# Antibody variants against the SWIB/MDM2 domain of an SNF12 homolog

The target is the SWIB/MDM2 domain of the SWI/SNF complex component SNF12 homolog from Dictyostelium discoideum.

Target sequence: HVPQKYKVLGGLSQLLNIHTDTKPRIILALWHYIKSNTLLDAETKKITCDENLKNIFSLEELQFNQIPQLLREHLSP

Starting antibody Fv, numbered sequentially along each chain: VH: EVQLVQSGAEVKKPGASVKVSCKASGYTFTKYTMHWVRQAPGQGLEWIGGILPIFDLTFYRRKFQGRVTMTADTSTSTVYMELSSLRSEDTAVYYCARLNFDTGGALDYWGQGTLVTVSS VL: DVQVTQSPSSLSASVGDRVTITCRSSQSLQDLFGEGPLSWYLHKPGKAPQLLIYEASYRASGVPDRFSGSGSGTDFTLTISSLQPEDFATYYCQQADFLTLTFGQGTKVEIK

The predicted pose of the binder on its target:
Amino acid sequence: HVPQKYKVLGGLSQLLNIHTDTKPRIILALWHYIKSNTLLDAETKKITCDENLKNIFSLEELQFNQIPQLLREHLSP
Amino acid sequence: EVQLVQSGAEVKKPGASVKVSCKASGYTFTKYTMHWVRQAPGQGLEWIGGILPIFDLTFYRRKFQGRVTMTADTSTSTVYMELSSLRSEDTAVYYCARLNFDTGGALDYWGQGTLVTVSS
Amino acid sequence: DVQVTQSPSSLSASVGDRVTITCRSSQSLQDLFGEGPLSWYLHKPGKAPQLLIYEASYRASGVPDRFSGSGSGTDFTLTISSLQPEDFATYYCQQADFLTLTFGQGTKVEIK
């Protein structure tokens, strides 16, 4: 079994330095970005977008559980 | 090889708390979530909650919200589950299990289980 | 919350029988990680559960080819093509909604 790979679109590709990868690896890269920039409040589960994430997702903040839906719009099979 | 090793059996009185540990080895601890699942005598498997160690972020089944606390120590690759205000209904075998993102949320490796007995 | 119901709750069978267990979810989940975030497990008393099937249809490493999974959306099936003595156990399906998990109530497969 070979996992499905996706092309990462637009600004997200540049931010994560990923052209093509599996969905789990792409989300893990995004999680590391969020961790490295201290964007998540673990108590509220809210992510405060920095300028890069605002430009990509057009949101000032997002909930941790919104990540899968948002990523779908920035991935192509 | 991936291994999950849990702490030993516990006997507790009603109203007490129990803390079960799960030490992981053989993989990058922060790349996976760890989940706790229990089975009471004569019952099915019941998900309690999980923790994502990279963020110290926890997700609990609503039934356990307020009684369960999960923590992770990345320096020792160990997850802990503490269940408070114990009742006889909490008598069960408690398992830790690793969720693998490459398998669509399957629990691919399980600890050996920890029997927690709550009796007067 | 997602509800997951298995059918039947128990069954009796003989070695060599074809066994079919179904799992129905109350919602068709959009899966971050692939199609059908549905897994099947085997559980025997005194042992940890063992992953059999992931993503509805893929066998986990070391699982015999008599085990197969199928289904999509809300309806899923585990099939054992020729039941062996070691297959008498309780079987569970499990659905993932991102990082929250739901198990079916289990199906006990007993010797006839």

All structures and binding effects here are computed predictions, not experimental measurements.

## Round 1

Entry heavy F55L + heavy F101L + light F98W — predicted effect: about neutral for binding.

In CDR-L3, the larger light Trp98 adds target Ile27, Trp31 and Ile67 to its contacts. Heavy Leu55 gives up target Ile34, while heavy Leu101 trades target Pro24 for Ile27 and a backbone hydrogen bond to Lys23. Gains and losses may cancel. The starting design stays.

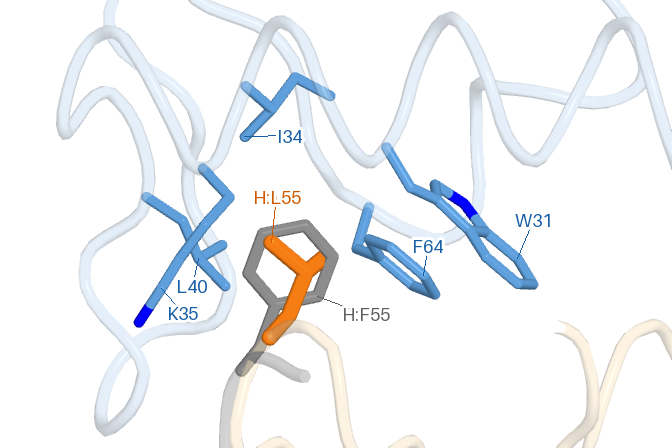
Heavy F55L, with the old side chain gray, the new one orange, and target Trp31, Ile34, Lys35, Leu40 and Phe64 blue. Here and below, any dashes link polar atoms that lie close in one sampled model; the text follows the consensus of the predictions, so the two can differ.

## Round 2

When introduced into the starting design, heavy L52I + heavy F55L + heavy D102Y slightly improves predicted binding.

In CDR-H3, heavy Asp102 only grazes target Pro24, whereas tyrosine lies against Pro3, Thr22 and Pro24 and hydrogen-bonds to Thr22. Aromatic rings suit proline surfaces, a plausible source of the gain, though the three changes share the credit. Heavy Ile52 keeps target Trp31 and Phe64, and heavy Leu55 again drops target Ile34. This becomes the best design so far.

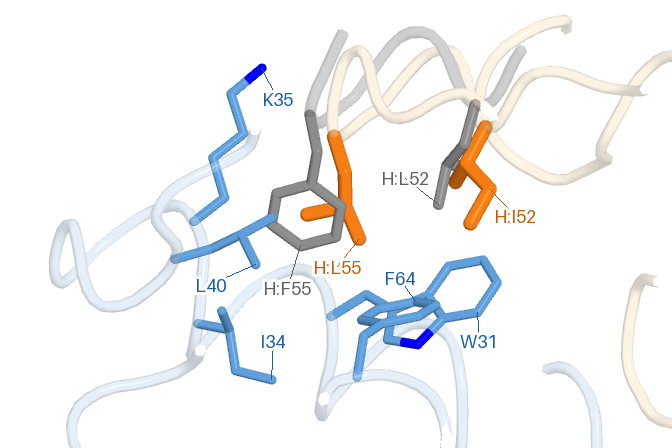
Heavy F55L and L52I beside target Trp31, Lys35, Leu40 and Phe64.

## Round 3

Bottom line on heavy T58P + light Q30S + light D31E: poorer predicted binding.

Heavy Thr58 in CDR-H2 makes a backbone hydrogen bond to target Lys45. With proline there, heavy Asp56 makes such a bond instead, and the loop loses contacts with target Ala42 and Phe64. Proline's rigid backbone may distort the loop. Both new light residues merely brush the target. No change is kept.

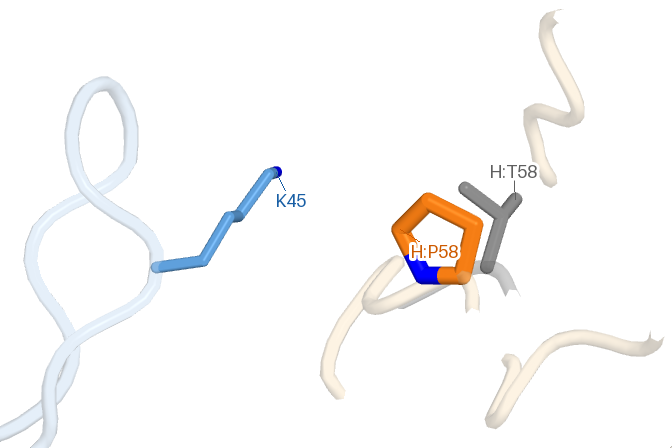
Heavy T58P beside target Lys45.

## Round 4

Entry heavy K31I + heavy T58D + light L32Y — predicted effect: unfavorable for binding.

Heavy Ile31 removes a positive charge near target Arg25, and heavy Asp58 retains the backbone bond to target Lys45. In CDR-L1, light Tyr32 exchanges target Ile27 for Arg72. Heavy Phe59 also loses target Lys45 and Phe64, so reduced nonpolar packing may outweigh the relief of repulsion. The round 2 design stays.

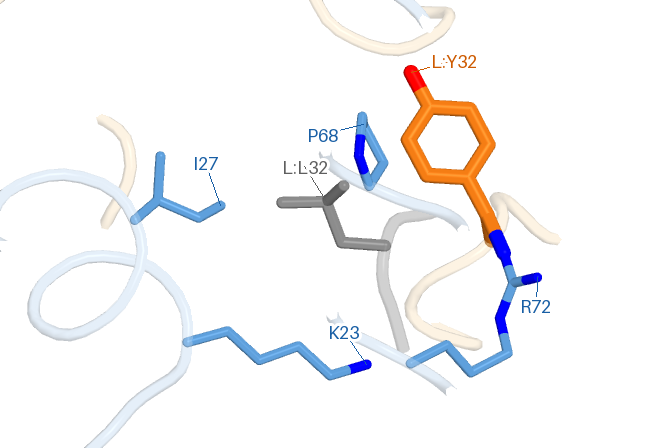
Light L32Y with target Lys23, Ile27, Pro68 and Arg72.

## Round 5

When introduced together, heavy I54T + light F33Y + light Y58Q greatly impairs predicted binding.

Beforehand, light Phe33 rests on target Lys23 and Ile27, light Tyr58 meets target His1, and heavy Ile54 skims target Trp31 and Lys35. The variant cannot be placed reliably, so its contacts offer no explanation. It is set aside.

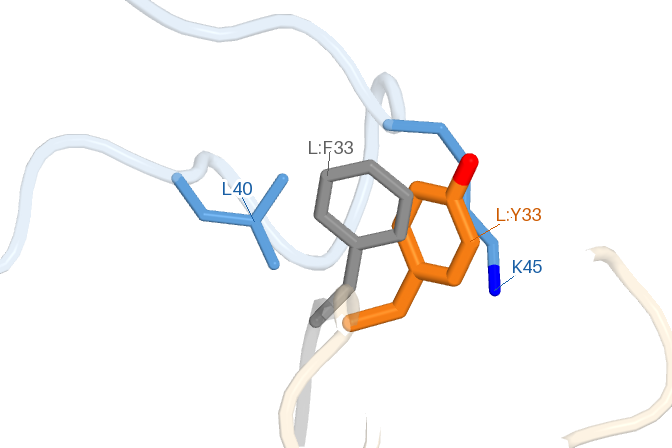
Light F33Y, with the old binder laid onto the new pose and target Leu40 and Lys45 drawn.

## Round 6

Bottom line on heavy L55F: poorer predicted binding.

Phenylalanine regains target Ile34 while keeping Trp31, Lys35, Leu40 and Phe64, but nearby heavy Phe59 loses target Lys45 and Phe64. The ring may take up room at the expense of the rest of CDR-H2. This single change shows that a side chain can touch more and still fare worse. Leucine stays.

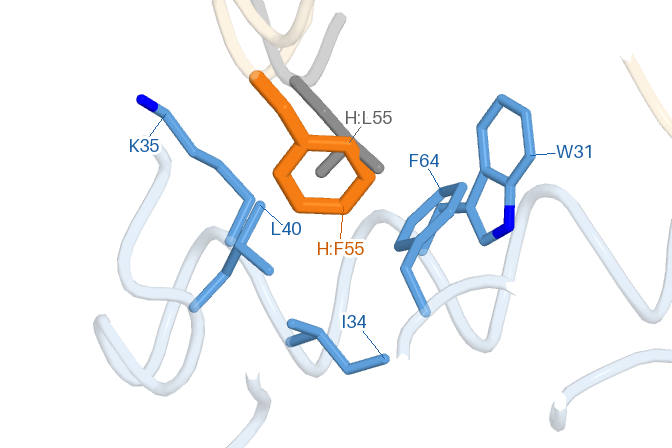
Heavy L55F among target Trp31, Ile34, Lys35, Leu40 and Phe64.

## Round 7

Entry heavy L55Y + light L32H + light F33W — predicted effect: strongly unfavorable for binding.

Heavy Leu55 and light Leu32 both occupy largely nonpolar sites, the latter at target Ile27 and Pro68, and light Phe33 also covers target Ile27. Added bulk or polarity may fit poorly here, but the variant has no dependable pose to check this against. None of these carries forward.

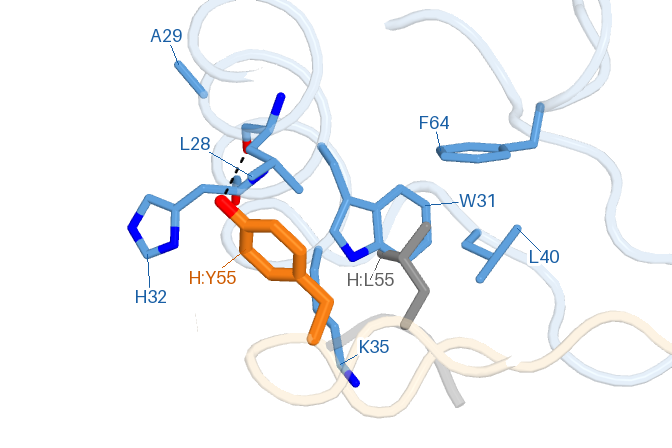
Heavy L55Y with target Trp31, His32, Lys35, Leu40 and Phe64.

## Round 8

When introduced into the best design so far, heavy I52L + heavy T58A + light P37A sharply weakens predicted binding.

Heavy Leu52 still meets target Trp31 and Phe64, and light position 37 has no stable target contact either way. The backbone bond to target Lys45 shifts from heavy position 58 to Asp56, and heavy Leu55 loses target Phe64. CDR-H2 may sit differently, though the contacts hardly explain so large a drop. The variant is discarded.

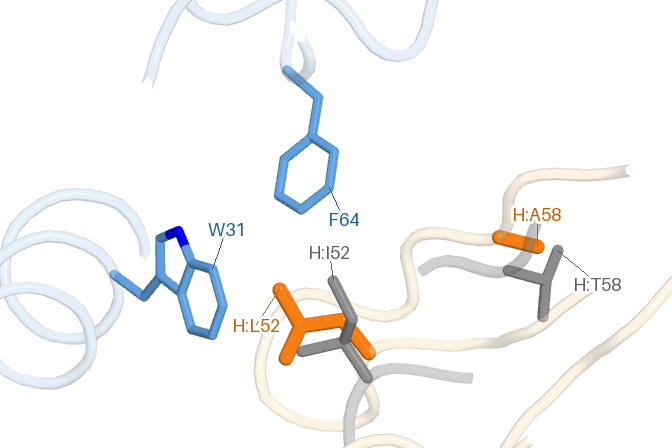
Heavy I52L and T58A with target Trp31 and Phe64.

## Round 9

Bottom line on heavy Y102M + light E55L + light Y58S: much poorer predicted binding.

Heavy Met102 keeps target Pro3 and Pro24 but loses both the packing and the hydrogen bond at Thr22. In CDR-L2, light Leu55 and Ser58 only graze target His1, which light Tyr58 covers. Removing two contacting rings is a likely cost. The round 2 design stays.

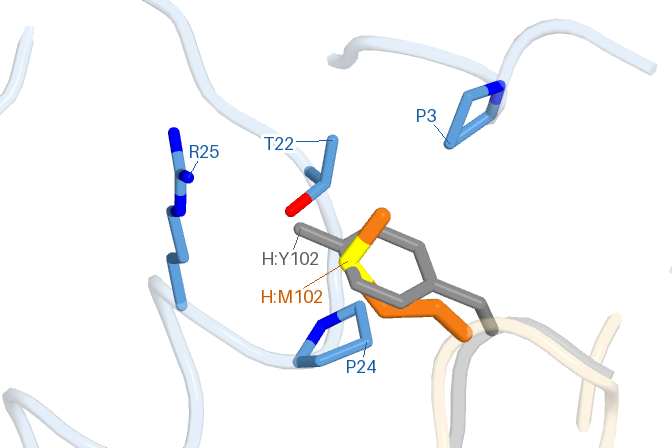
Heavy Y102M beside target Pro3, Thr22, Pro24 and Arg25.

## Round 10

Entry heavy I54L — predicted effect: favorable for binding.

Heavy Ile54 scarcely reaches target Trp31 and Lys35. Leucine settles against both, adds target His32 and forms a backbone hydrogen bond to Lys35. The two side chains are the same size, so branching farther from the backbone probably fits this helix better. This becomes the best design so far.

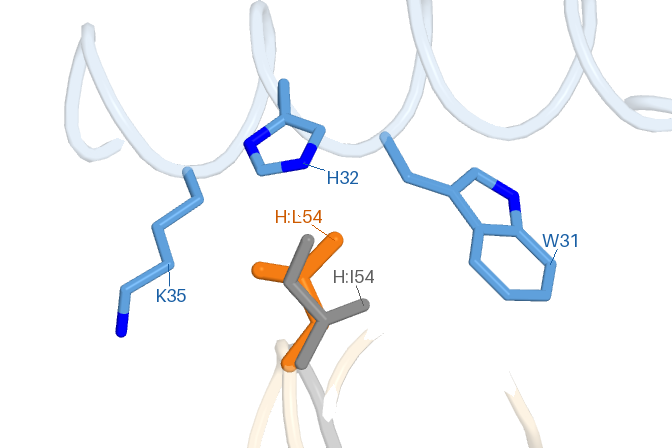
Heavy I54L beside target Trp31, His32 and Lys35.

## Round 11

When introduced into this binder, heavy I52W + heavy L54D + heavy F59Y severely impairs predicted binding.

All three replaced residues lie against target Trp31, Phe64 or both. Tryptophan may crowd this patch, and aspartate would bring a charge to it. The variant's placement is too uncertain to support either explanation. The round 10 design stays.

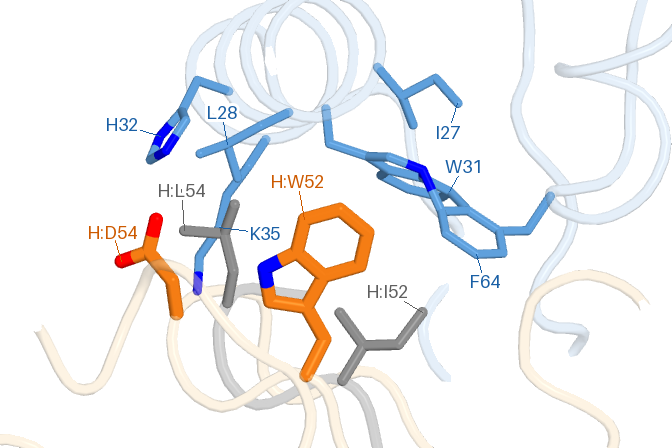
Heavy I52W and L54D with target Trp31, His32, Lys35 and Phe64.

## Round 12

Bottom line on heavy T58A + heavy F101L + light F98W: predicted binding essentially unaffected.

Light Trp98 again gains target Ile27, Trp31 and Ile67. However, heavy Leu101 loses target Leu28 and Trp31, and heavy Leu54 loses target Lys35, possibly offsetting that gain. Heavy Ala58 keeps the backbone bond to target Lys45 this time, so that bond does not require threonine. Nothing is kept.

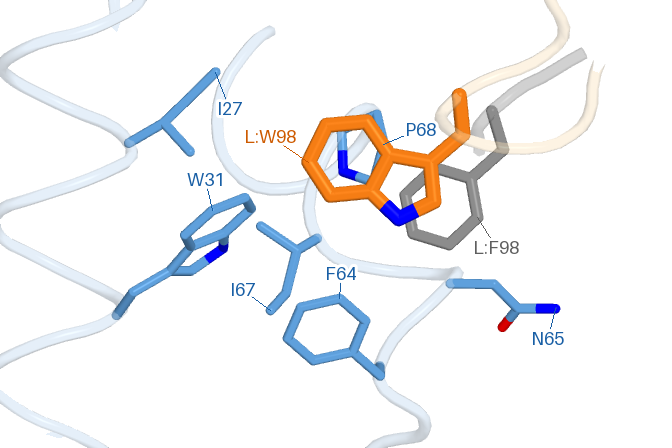
Light F98W with target Ile27, Trp31, Phe64, Ile67 and Pro68.

## Round 13

Entry heavy K31D + light E35D + light F98W — predicted effect: favorable for binding.

Light Trp98 spreads over target Ile27, Trp31, Phe64, Ile67 and Pro68, now with heavy Phe101 retained. In CDR-H1, heavy Asp31 rests on target Leu28, and its charge may suit nearby Arg25 better than lysine does. Light Asp35 loses glutamate's hydrogen bond to target Tyr6, but light Phe33 now contacts that residue, and light Asp31 gains a salt bridge to target Lys23. No single change can be credited, and all three enter the best design so far.

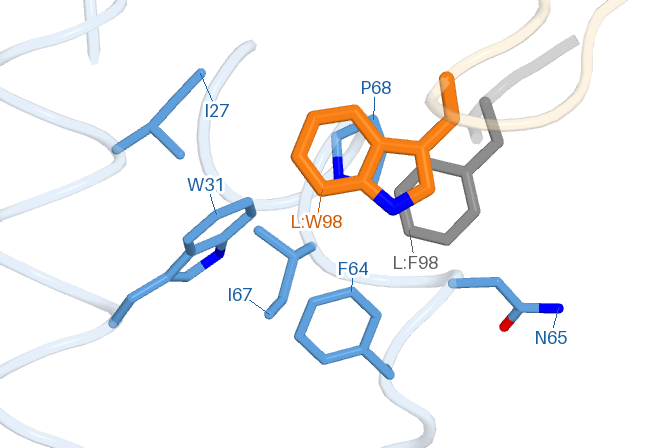
Light F98W among target Ile27, Trp31, Phe64, Asn65, Ile67 and Pro68.

## Round 14

When introduced together, heavy I52L + heavy Y102D + heavy T103L impairs predicted binding.

Heavy Asp102 holds target Pro24 but loses Pro3 and Thr22, the clearest candidate for the decline. Heavy Leu52 keeps the same partners as isoleucine, and heavy position 103 makes no lasting contact before or after. The round 13 design stays.

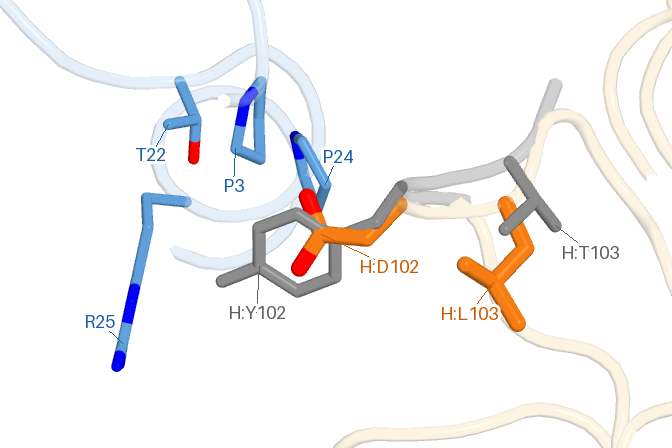
Heavy Y102D and T103L with target Pro3, Thr22, Pro24 and Arg25.

## Round 15

Bottom line on heavy L55Y: far poorer predicted binding.

Tyrosine adds target Ile34 and a hydrogen bond to the backbone of Trp31. Elsewhere, heavy Leu57 loses target Ala42, heavy Tyr102 loses target Pro3, and the salt bridge to target Lys23 disappears. As with phenylalanine, a ring here seems to unsettle the wider interface. Leucine is retained.

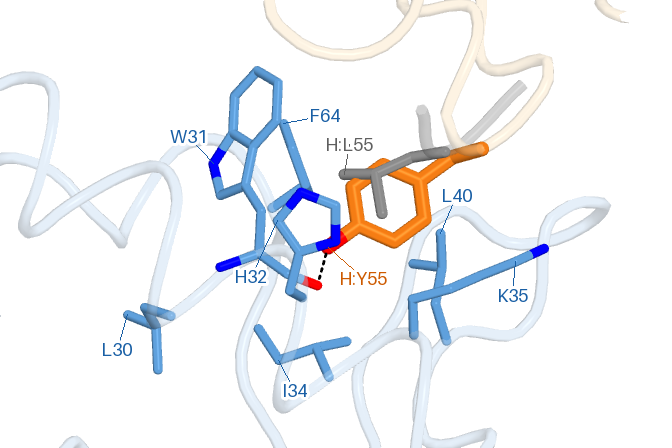
Heavy L55Y among target Trp31, Ile34, Lys35, Leu40 and Phe64.

## Round 16

Entry heavy D31E + heavy I52L + heavy L54I — predicted effect: strongly unfavorable for binding.

Heavy Glu31 gains a salt bridge to target Arg25, and heavy Leu52 keeps target Trp31 and Phe64. Heavy Ile54 loses its packing and backbone bond at target Lys35, and heavy Thr33 leaves target Trp31. In line with round 10, poorer fit along the helix probably outweighs the new charge pair. The variant is dropped.

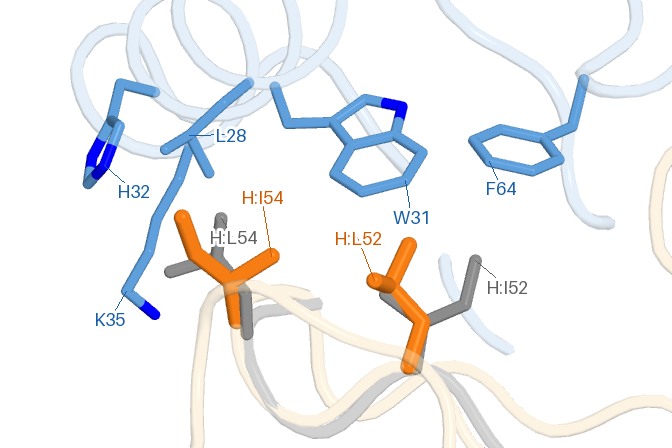
Heavy L54I and I52L with target Trp31, His32, Lys35 and Phe64.

## Round 17

When introduced into the best design so far, heavy I52L + heavy L54I + heavy Y102D greatly weakens predicted binding.

Heavy Ile54 retains the backbone bond to target Lys35 but no longer packs against it, and heavy Asp102 loses target Thr22. Although heavy Leu52 keeps its partners, heavy Thr33, Leu55 and Phe101 all shed contacts, suggesting looser packing across the heavy loops. These changes are not kept.

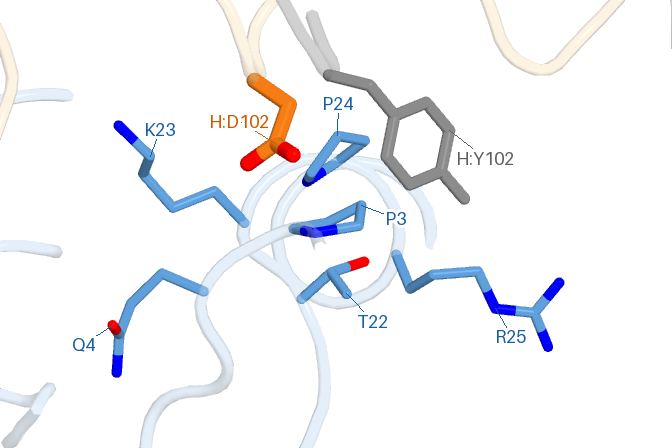
Heavy Y102D beside target Pro3, Thr22, Lys23 and Pro24.

## The resulting design

The round 13 design is the best overall, with predicted binding far better than the start and a confidently modelled interface. It carries heavy K31D + L52I + I54L + F55L + D102Y and light E35D + F98W.

Final sequence: VH: EVQLVQSGAEVKKPGASVKVSCKASGYTFTDYTMHWVRQAPGQGLEWIGGIIPLLDLTFYRRKFQGRVTMTADTSTSTVYMELSSLRSEDTAVYYCARLNFYTGGALDYWGQGTLVTVSS VL: DVQVTQSPSSLSASVGDRVTITCRSSQSLQDLFGDGPLSWYLHKPGKAPQLLIYEASYRASGVPDRFSGSGSGTDFTLTISSLQPEDFATYYCQQADWLTLTFGQGTKVEIK

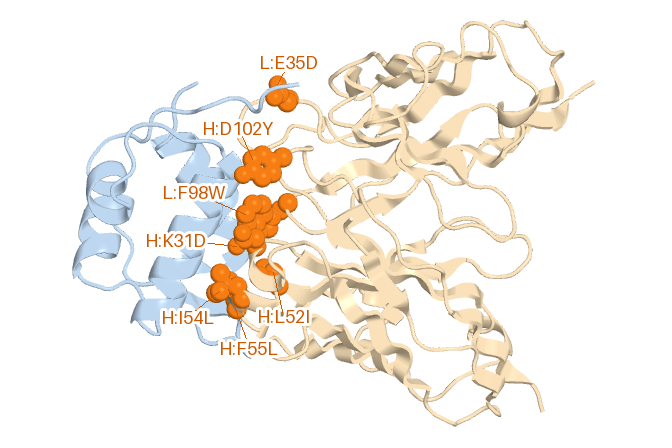
The whole final complex, with the target pale blue, the binder pale orange and side chains that differ from the start as orange spheres.

## What this target wants from a binder

The predictions favor closely fitted nonpolar side chains around target Trp31 and Phe64. Single changes support leucine over isoleucine at heavy 54, and leucine over phenylalanine or tyrosine at heavy 55. Isoleucine appears preferable at heavy 52, though only combined changes test it. Heavy Leu57, Phe59 and the backbone of Thr58 extend this surface to target Lys45.

Aromatic residues appear favored around that center, again on evidence from combinations: heavy Phe101 on target Pro24 and Trp31, heavy Tyr102 on target Pro3, Thr22 and Pro24, light Trp98 between target Ile27 and Pro68, and light Tyr58 on target His1. Aspartates at heavy 31 and light 31 plausibly complement target Arg25 and Lys23, respectively.

The predictions disfavor aromatic rings at heavy 55, along with combinations that put polar residues at heavy 54, tryptophan at heavy 52 or proline at heavy 58, or that remove heavy Tyr102. An extra hydrogen bond or salt bridge does not ensure better predicted binding when the surrounding packing suffers.